Editing an antibody Fv against a DUF503 domain-containing protein

The target is a DUF503 domain-containing protein from Chloroflexota: MIVRVSKITLILPSRSLKEKRGILKSVIDRISNRFRVSIAEVEGNDMPDIGVLGLAVVSTKSRHAESVLNKSIMFLENSRPDVEVSSIQSETVSGF

The starting Fv, numbered sequentially along each chain, is: VH: EVQLVESGGGLVQPKGSLKLSCAASGFDFDEHYMNWVRQAPGKGLEWVARILISFDNYVTYYADSVKDRFTISRDDSQSMLYLQMNNLKTEDTAMYYCVRTPKDYWGQGTSVTVSS VL: DIQMTQSPASLSASVGETVTITCRASGNIGTNLAWFQQKQGKSPQLLVYNVKKLADGVPSRFSGSGSGTQYSLKINSLQPEDFGSYYCQHNGRDSLTFGGGTKLEIK

Structure prediction before any mutation:
Amino acid sequence: MIVRVSKITLILPSRSLKEKRGILKSVIDRISNRFRVSIAEVEGNDMPDIGVLGLAVVSTKSRHAESVLNKSIMFLENSRPDVEVSSIQSETVSGF
Amino acid sequence: EVQLVESGGGLVQPKGSLKLSCAASGFDFDEHYMNWVRQAPGKGLEWVARILISFDNYVTYYADSVKDRFTISRDDSQSMLYLQMNNLKTEDTAMYYCVRTPKDYWGQGTSVTVSS
Amino acid sequence: DIQMTQSPASLSASVGETVTITCRASGNIGTNLAWFQQKQGKSPQLLVYNVKKLADGVPSRFSGSGSGTQYSLKINSLQPEDFGSYYCQHNGRDSLTFGGGTKLEIK
């Protein structure tokens, strides 16, 4: 069993924390509607234009988990052109 | 390779109608917002219309200059984008481009001439 | 609602020179700014996206910069193939907005 995790930092067009919550909810909902991934906001902050999401996929194959996460991030970029993915940190956890 | 191929342009009289088509291939069409952008002879680029994706219920947006005259639509199963243009005016004369966003890709364009 | 003011409208330069084209947004657009090159008779081609990221195949003599409302495209050591028109673009949620364009001509 392997788990691939990604933490992504987003630059958002939001100008208030209320607007940021709405954008992040929309991003989470559209990804989880299309892909079998666990996704949530994993770090809070007081910056209205910065969001941090975590994604996770459980699989038997590292290449499959990586593909699903990459496709999820690509879908975010394609379907929310007003949002930039500024950094991606990823790790595979194995041995379970 | 990404491809966008526009068609349906031509010569039309004022108050006439045309329907433009754009055949897309080489990318996941149903994941992208799609646009029409036009360029009048010797002029700059003017955004015309946008259509969102299925998740957004295919919401559409239009430039003020074409609102209520033009209708953008898409068929994700065939990877096609359309622009129905009604009540055409001479100022609609332009090259019309099908445009994918983001990481933008532009078709070669189809020419529309509105003249008496 | 965002408007893009691009300057200069035209620019005359020689091969080997360095030029800068600027674009000012009517409000903060963050990183949602791109640059396009259009050669006469051709469709626009993406040069730079997200302010400073070069599109595939674009030479490193092109560079983008800026933040907030002020953005620039710099072309170092102009080559003959660089002459043409340049446009900035904001990719908003609802629409695309283009600058008025800059025609770069050989001196």

Every structure and every verdict on binding here comes from computation rather than experiment.

1. What does heavy-chain Y33W, in CDR-H1, do to the starting design? It ranks better and becomes the current lead. The tyrosine hydrogen-bonds to the backbone of target S79 and rests against S79 and P81. Tryptophan keeps the bond and the P81 contact, though it loses the packing against S79. The contacts alone do not explain the gain, but a broader ring may suit the nonpolar face of that proline.

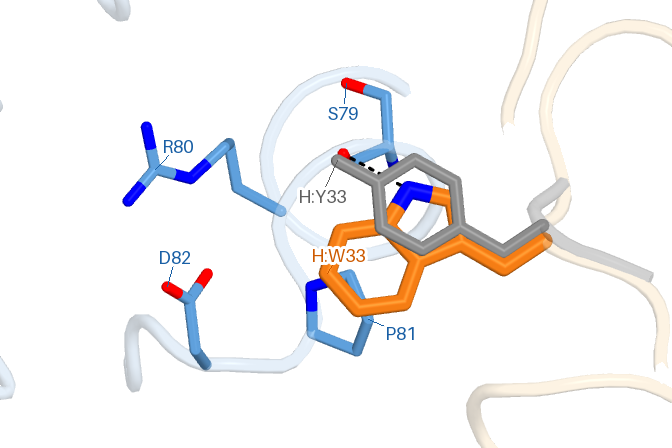
Heavy-chain Y33W beside target S79, R80, P81 and D82, with the old side chain gray, the new one orange and the target's residues blue. Here and below, any dashes link polar atoms that lie close in one sampled model; the description keeps to bonds found in a majority of the models.

2. How does light-chain N91G fare in CDR-L3? The predicted effect is negative, so N91 stays. The asparagine only grazes target P81 and D82, and glycine makes no lasting contact. Light-chain N28 also loses a backbone hydrogen bond to target R15, and light-chain T31 leaves target I11. With so little direct contact at stake, the cost may come from a glycine loosening the loop.

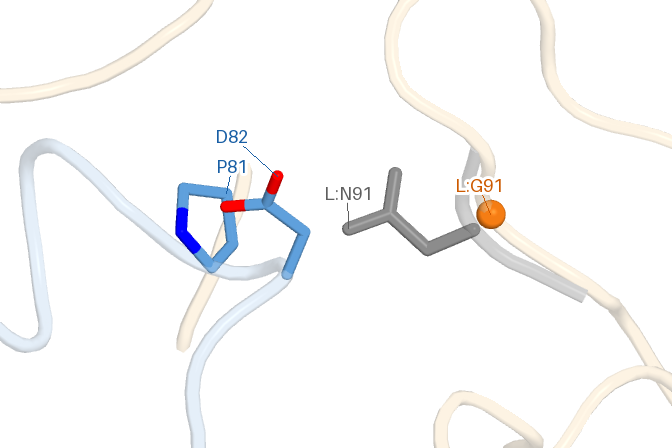
Light-chain N91G with target P81 and D82.

3. What follows from heavy-chain I53G, in CDR-H2? The variant ranks worse and is dropped. Isoleucine lies against F75 on a target helix, a nonpolar pairing that glycine cannot supply. Heavy-chain F55 trades its contact with target D29 for R34 and F75, and light-chain K53 loses a hydrogen bond to the backbone of target V85. The rearrangement apparently does not make up for the missing side chain.

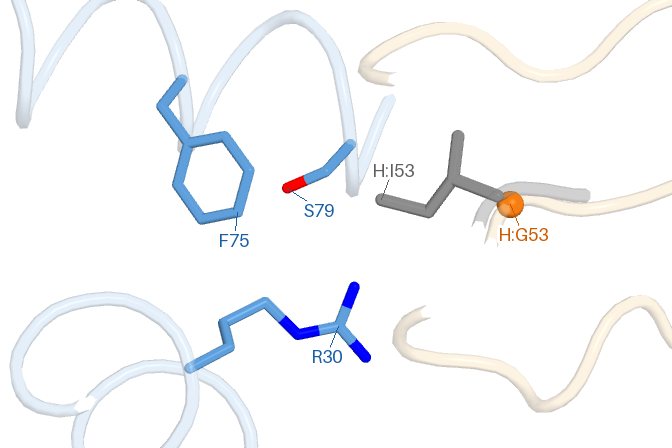
Heavy-chain I53G with target R30, F75 and S79.

4. Where does light-chain N28G, in CDR-L1, leave the design? It is predicted to be tolerated, ranking about level with the current lead, which keeps N28. The backbone hydrogen bond to target R15 disappears, and glycine forms nothing steady in its place. That bond therefore seems to contribute little.

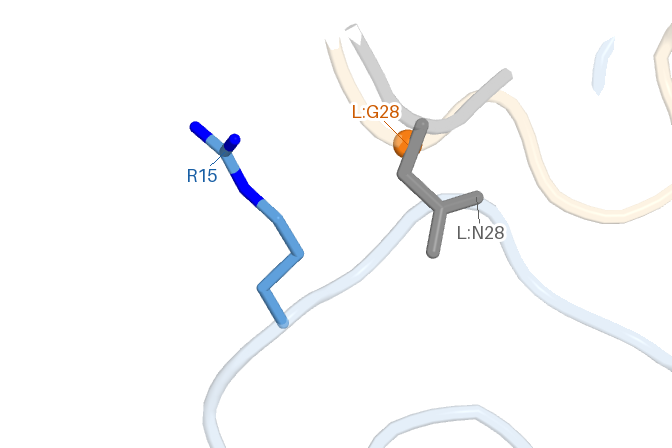
Light-chain N28G with target R15.

5. What about light-chain N32D, in the same loop? This edit is predicted to be severely damaging and is discarded. Asparagine sits against target D82, whereas the aspartate variant cannot be placed on the target with confidence. The two side chains are almost the same shape, so charge is the likely cause: the edit would bring one carboxylate up against another.

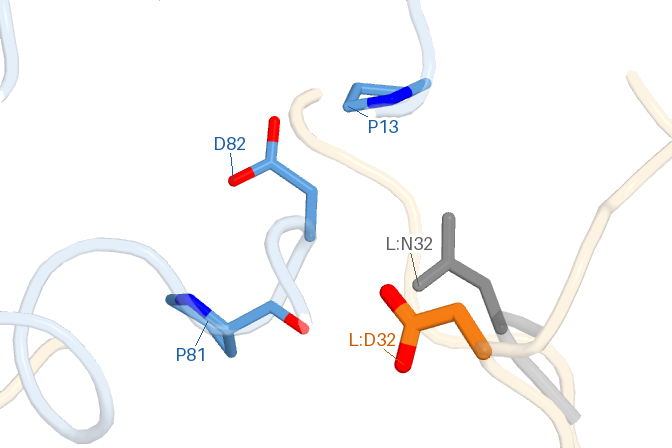
Light-chain N32D, laid onto the earlier design's pose, with target P13, P81 and D82.

6. How does the interface respond to heavy-chain E31Y, in CDR-H1? The design ranks far worse, and E31 remains. The glutamate forms a salt bridge with target R34, lies against R34 and F75, hydrogen-bonds to N78 and shares a backbone-to-backbone bond with S79. Tyrosine keeps the packing and hydrogen-bonds to R34, but gives up the salt bridge and the links to N78 and S79. Elsewhere, light-chain R93 comes near the like charge of target R30, and light-chain K53 loses its bond to target V85. A ring seems a poor substitute for this polar network.

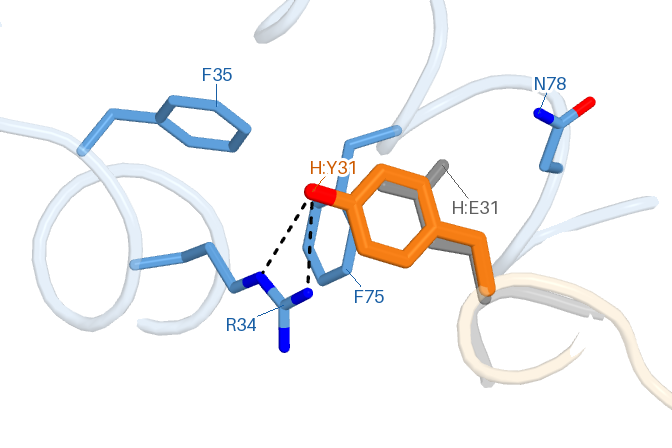
Heavy-chain E31Y with target R34, F35, F75 and N78.

7. And what happens next door, with heavy-chain D30Y? Its predicted effect is negative, and the current lead stands. Aspartate makes a salt bridge with target R34, while tyrosine hydrogen-bonds to that arginine and leans on it. Heavy-chain E31 loses its own salt bridge to R34 as well. The arginine appears better served by acidic partners than by an aromatic one.

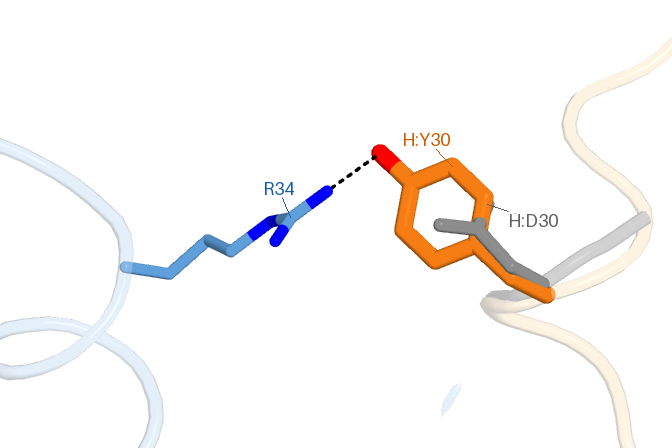
Heavy-chain D30Y with target R34.

8. What comes of heavy-chain E31Q? It ranks far below the current lead and is not kept. Where glutamate engages target R34, F75, N78 and S79, the glutamine variant yields no reliable binding arrangement. Glutamine has the same reach and can still hydrogen-bond, but it is neutral. Taken with the tyrosine result, this suggests that position 31 depends on its negative charge.

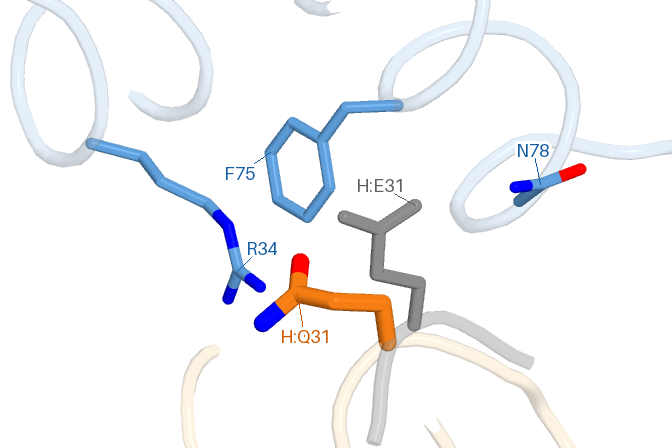
Heavy-chain E31Q, laid onto the earlier design's pose, with target R34, F75 and N78.

9. What does heavy-chain I53D do in CDR-H2? The predicted effect is strongly negative, so isoleucine stays. Its contact with target F75 gives way to a complex too uncertain to read. Both glycine and aspartate remove a nonpolar partner for that ring, and aspartate would also set a charge against it, which may account for the larger penalty.

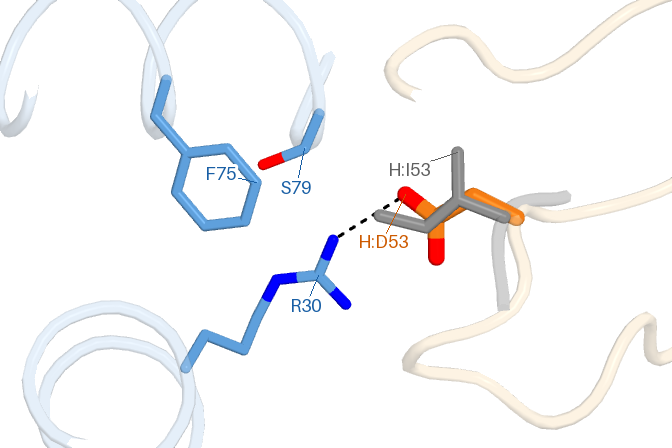
Heavy-chain I53D with target R30, F75 and S79.

10. How does light-chain R93Y, in CDR-L3, compare? It is predicted to be advantageous and joins heavy-chain W33 in the current lead. The arginine sits close to target R80, positive beside positive, whereas tyrosine packs against R80. Heavy-chain W33 gains contact with target S79 and R80, and light-chain N32 gains a hydrogen bond to the backbone of target D82, while the link from light-chain N28 to target R15 goes. Relieving the repulsion probably lets both chains settle around this target loop.

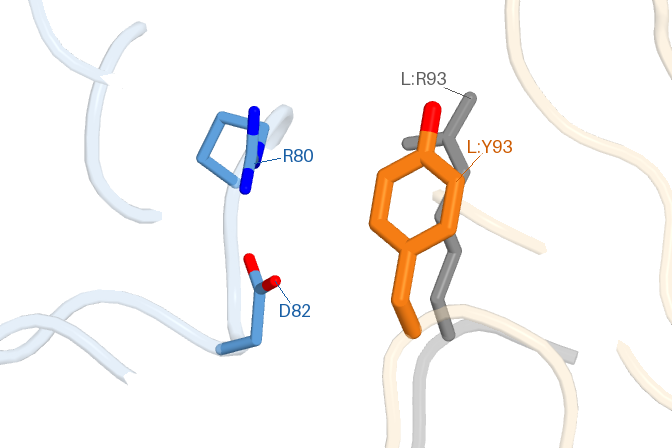
Light-chain R93Y with target R80 and D82.

11. What is the effect of heavy-chain P102A, in CDR-H3? The design ranks better, and the edit is carried forward with the two already adopted. Proline presses against target E77, N78 and P81, and alanine only brushes them. Meanwhile, heavy-chain W33 extends its contact to target D82. A smaller, less constrained residue may let the neighboring surfaces fit more closely, even as it touches less itself.

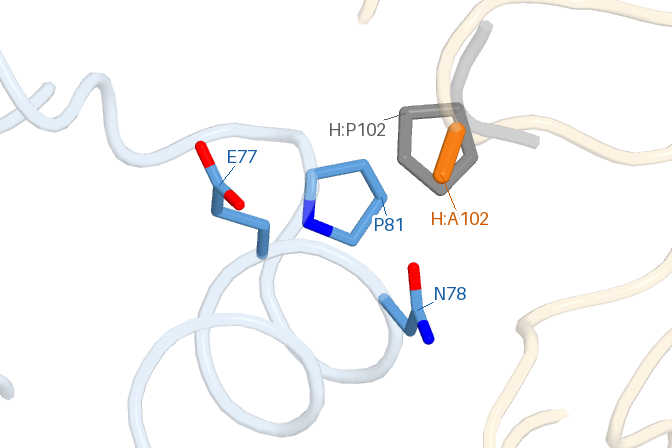
Heavy-chain P102A with target E77, N78 and P81.

12. How does heavy-chain D56L play out in CDR-H2? It is predicted to be very damaging and is set aside. Aspartate forms a salt bridge with R30 on a target helix, and with leucine there is no trustworthy model of the complex. Leucine offers neither charge nor side-chain hydrogen bonds, so the likely problem is an arginine deprived of its partner.

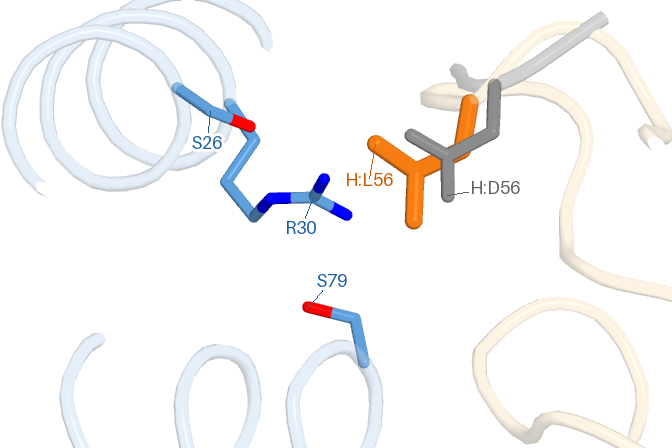
Heavy-chain D56L, laid onto the earlier design's pose, with target S26, R30 and S79.

13. What about its neighbor, heavy-chain F55G? The ranking falls sharply, and F55 is retained. The phenyl ring lies across target D29, R30 and N33, while glycine makes only faint contact with R30. The Fv shifts on the target, parting heavy-chain W33 from its packing against target S79 and heavy-chain I53 from target F75. The ring seems to brace the wider interface, even though the residues beneath it are polar.

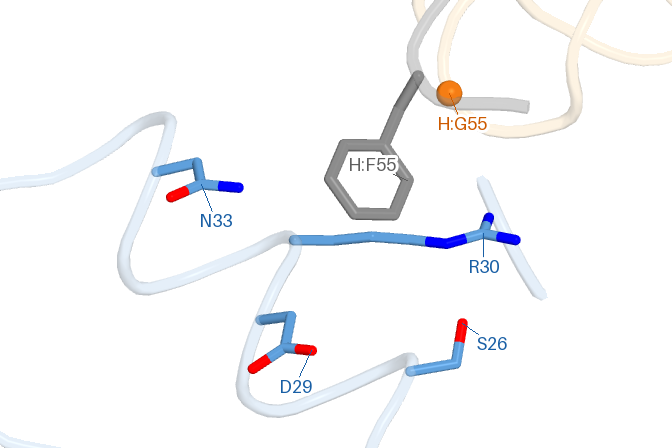
Heavy-chain F55G with target S26, D29, R30 and N33.

14. What does light-chain N91K bring to CDR-L3? The predicted effect is neutral, and the current lead keeps N91. Lysine rests against target P81, which asparagine only skims along with D82, but it forms no salt bridge to that aspartate. Light-chain T31 loses contact with target I11. Since lysine is tolerated and glycine is not, having a side chain here may matter more than its exact identity.

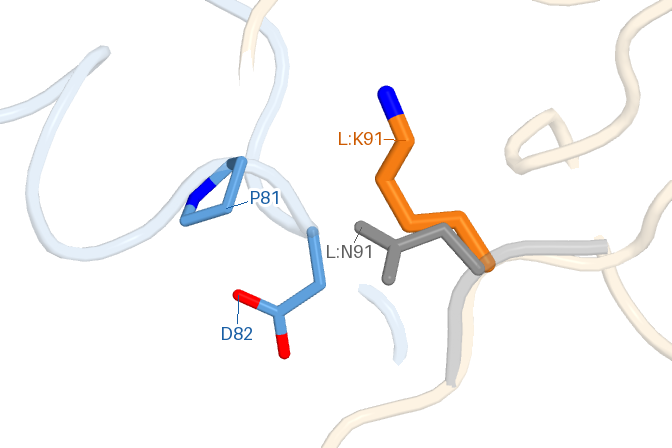
Light-chain N91K with target P81 and D82.

15. What happens with heavy-chain W33Y in the current lead? It ranks far worse, so tryptophan stays. Both rings hydrogen-bond to the backbone of target S79 and contact S79 and P81, but only tryptophan also covers R80 and D82. Heavy-chain A102 gains contact with target N78, while heavy-chain E31 loses its backbone bond to target S79. This loss exceeds the gain in round 1, perhaps because the intervening edits let the larger ring reach more of the loop.

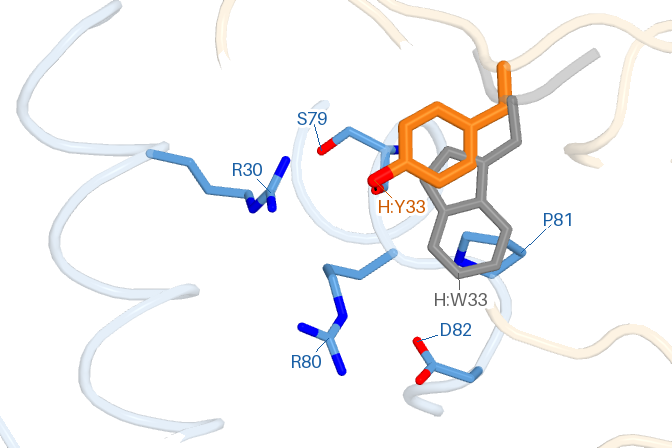
Heavy-chain W33Y with target R30, S79, R80, P81 and D82.

16. How does heavy-chain A102E fare in CDR-H3? It ranks below the current lead and is not adopted. Glutamate restores firm contact with target E77, N78 and P81, which alanine scarcely reaches. Both proline and glutamate thus touch more and rank lower, suggesting that the spot favors a small residue. A carboxylate beside target E77 may add repulsion.

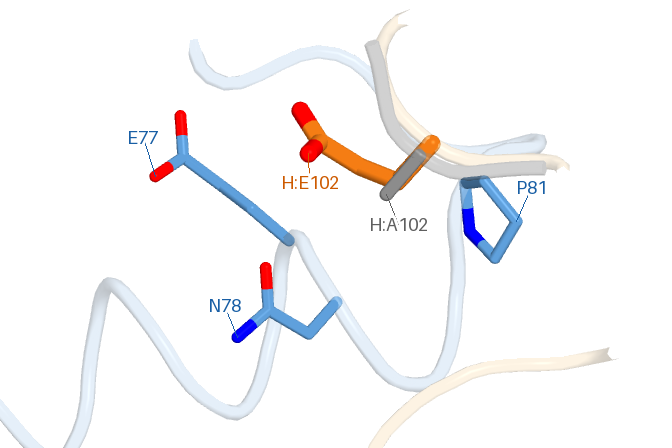
Heavy-chain A102E with target E77, N78 and P81.

The best design overall carries heavy-chain Y33W/P102A and light-chain R93Y. It ranks far better than the start, and its interface is predicted with confidence: VH: EVQLVESGGGLVQPKGSLKLSCAASGFDFDEHWMNWVRQAPGKGLEWVARILISFDNYVTYYADSVKDRFTISRDDSQSMLYLQMNNLKTEDTAMYYCVRTAKDYWGQGTSVTVSS VL: DIQMTQSPASLSASVGETVTITCRASGNIGTNLAWFQQKQGKSPQLLVYNVKKLADGVPSRFSGSGSGTQYSLKINSLQPEDFGSYYCQHNGYDSLTFGGGTKLEIK

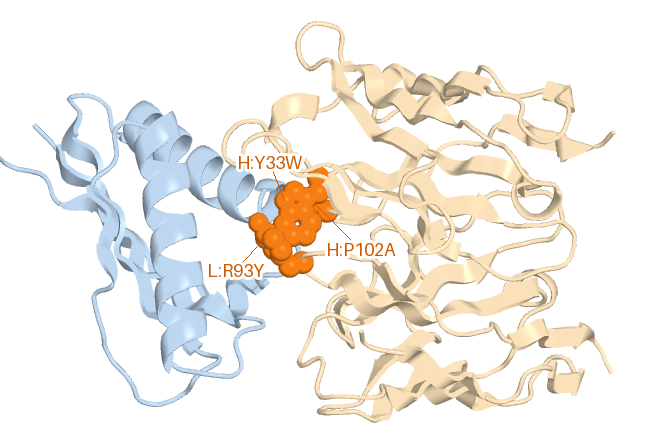
The whole final complex, with the target pale blue, the binder pale orange and the side chains that differ from the start as orange spheres.

What, then, does this target want from a binder? Along its helices, the predictions favor acidic partners for the arginines: heavy-chain D30 and especially E31 for target R34, and heavy-chain D56 for target R30. They also favor nonpolar side chains, with heavy-chain I53 against target F75 and the ring of heavy-chain F55 across target D29, R30 and N33.

Around target S79 to D82, they favor tryptophan at heavy-chain 33, tyrosine at light-chain 93, a neutral amide at light-chain 32 and a small residue at heavy-chain 102. Light-chain 28 accepts glycine, and light-chain 91 accepts lysine. The modelled interface also has heavy-chain H32 meeting target N78, heavy-chain T101 meeting target P81, and light-chain T31, N50 and K53 gathered at target E84, though no round tests these positions.

The predictions argue against neutralizing the heavy-chain acids, placing a charge against target F75, or putting glycine at heavy-chain 53 or 55 or light-chain 91. They also disfavor like charges beside target E77, R80 or D82.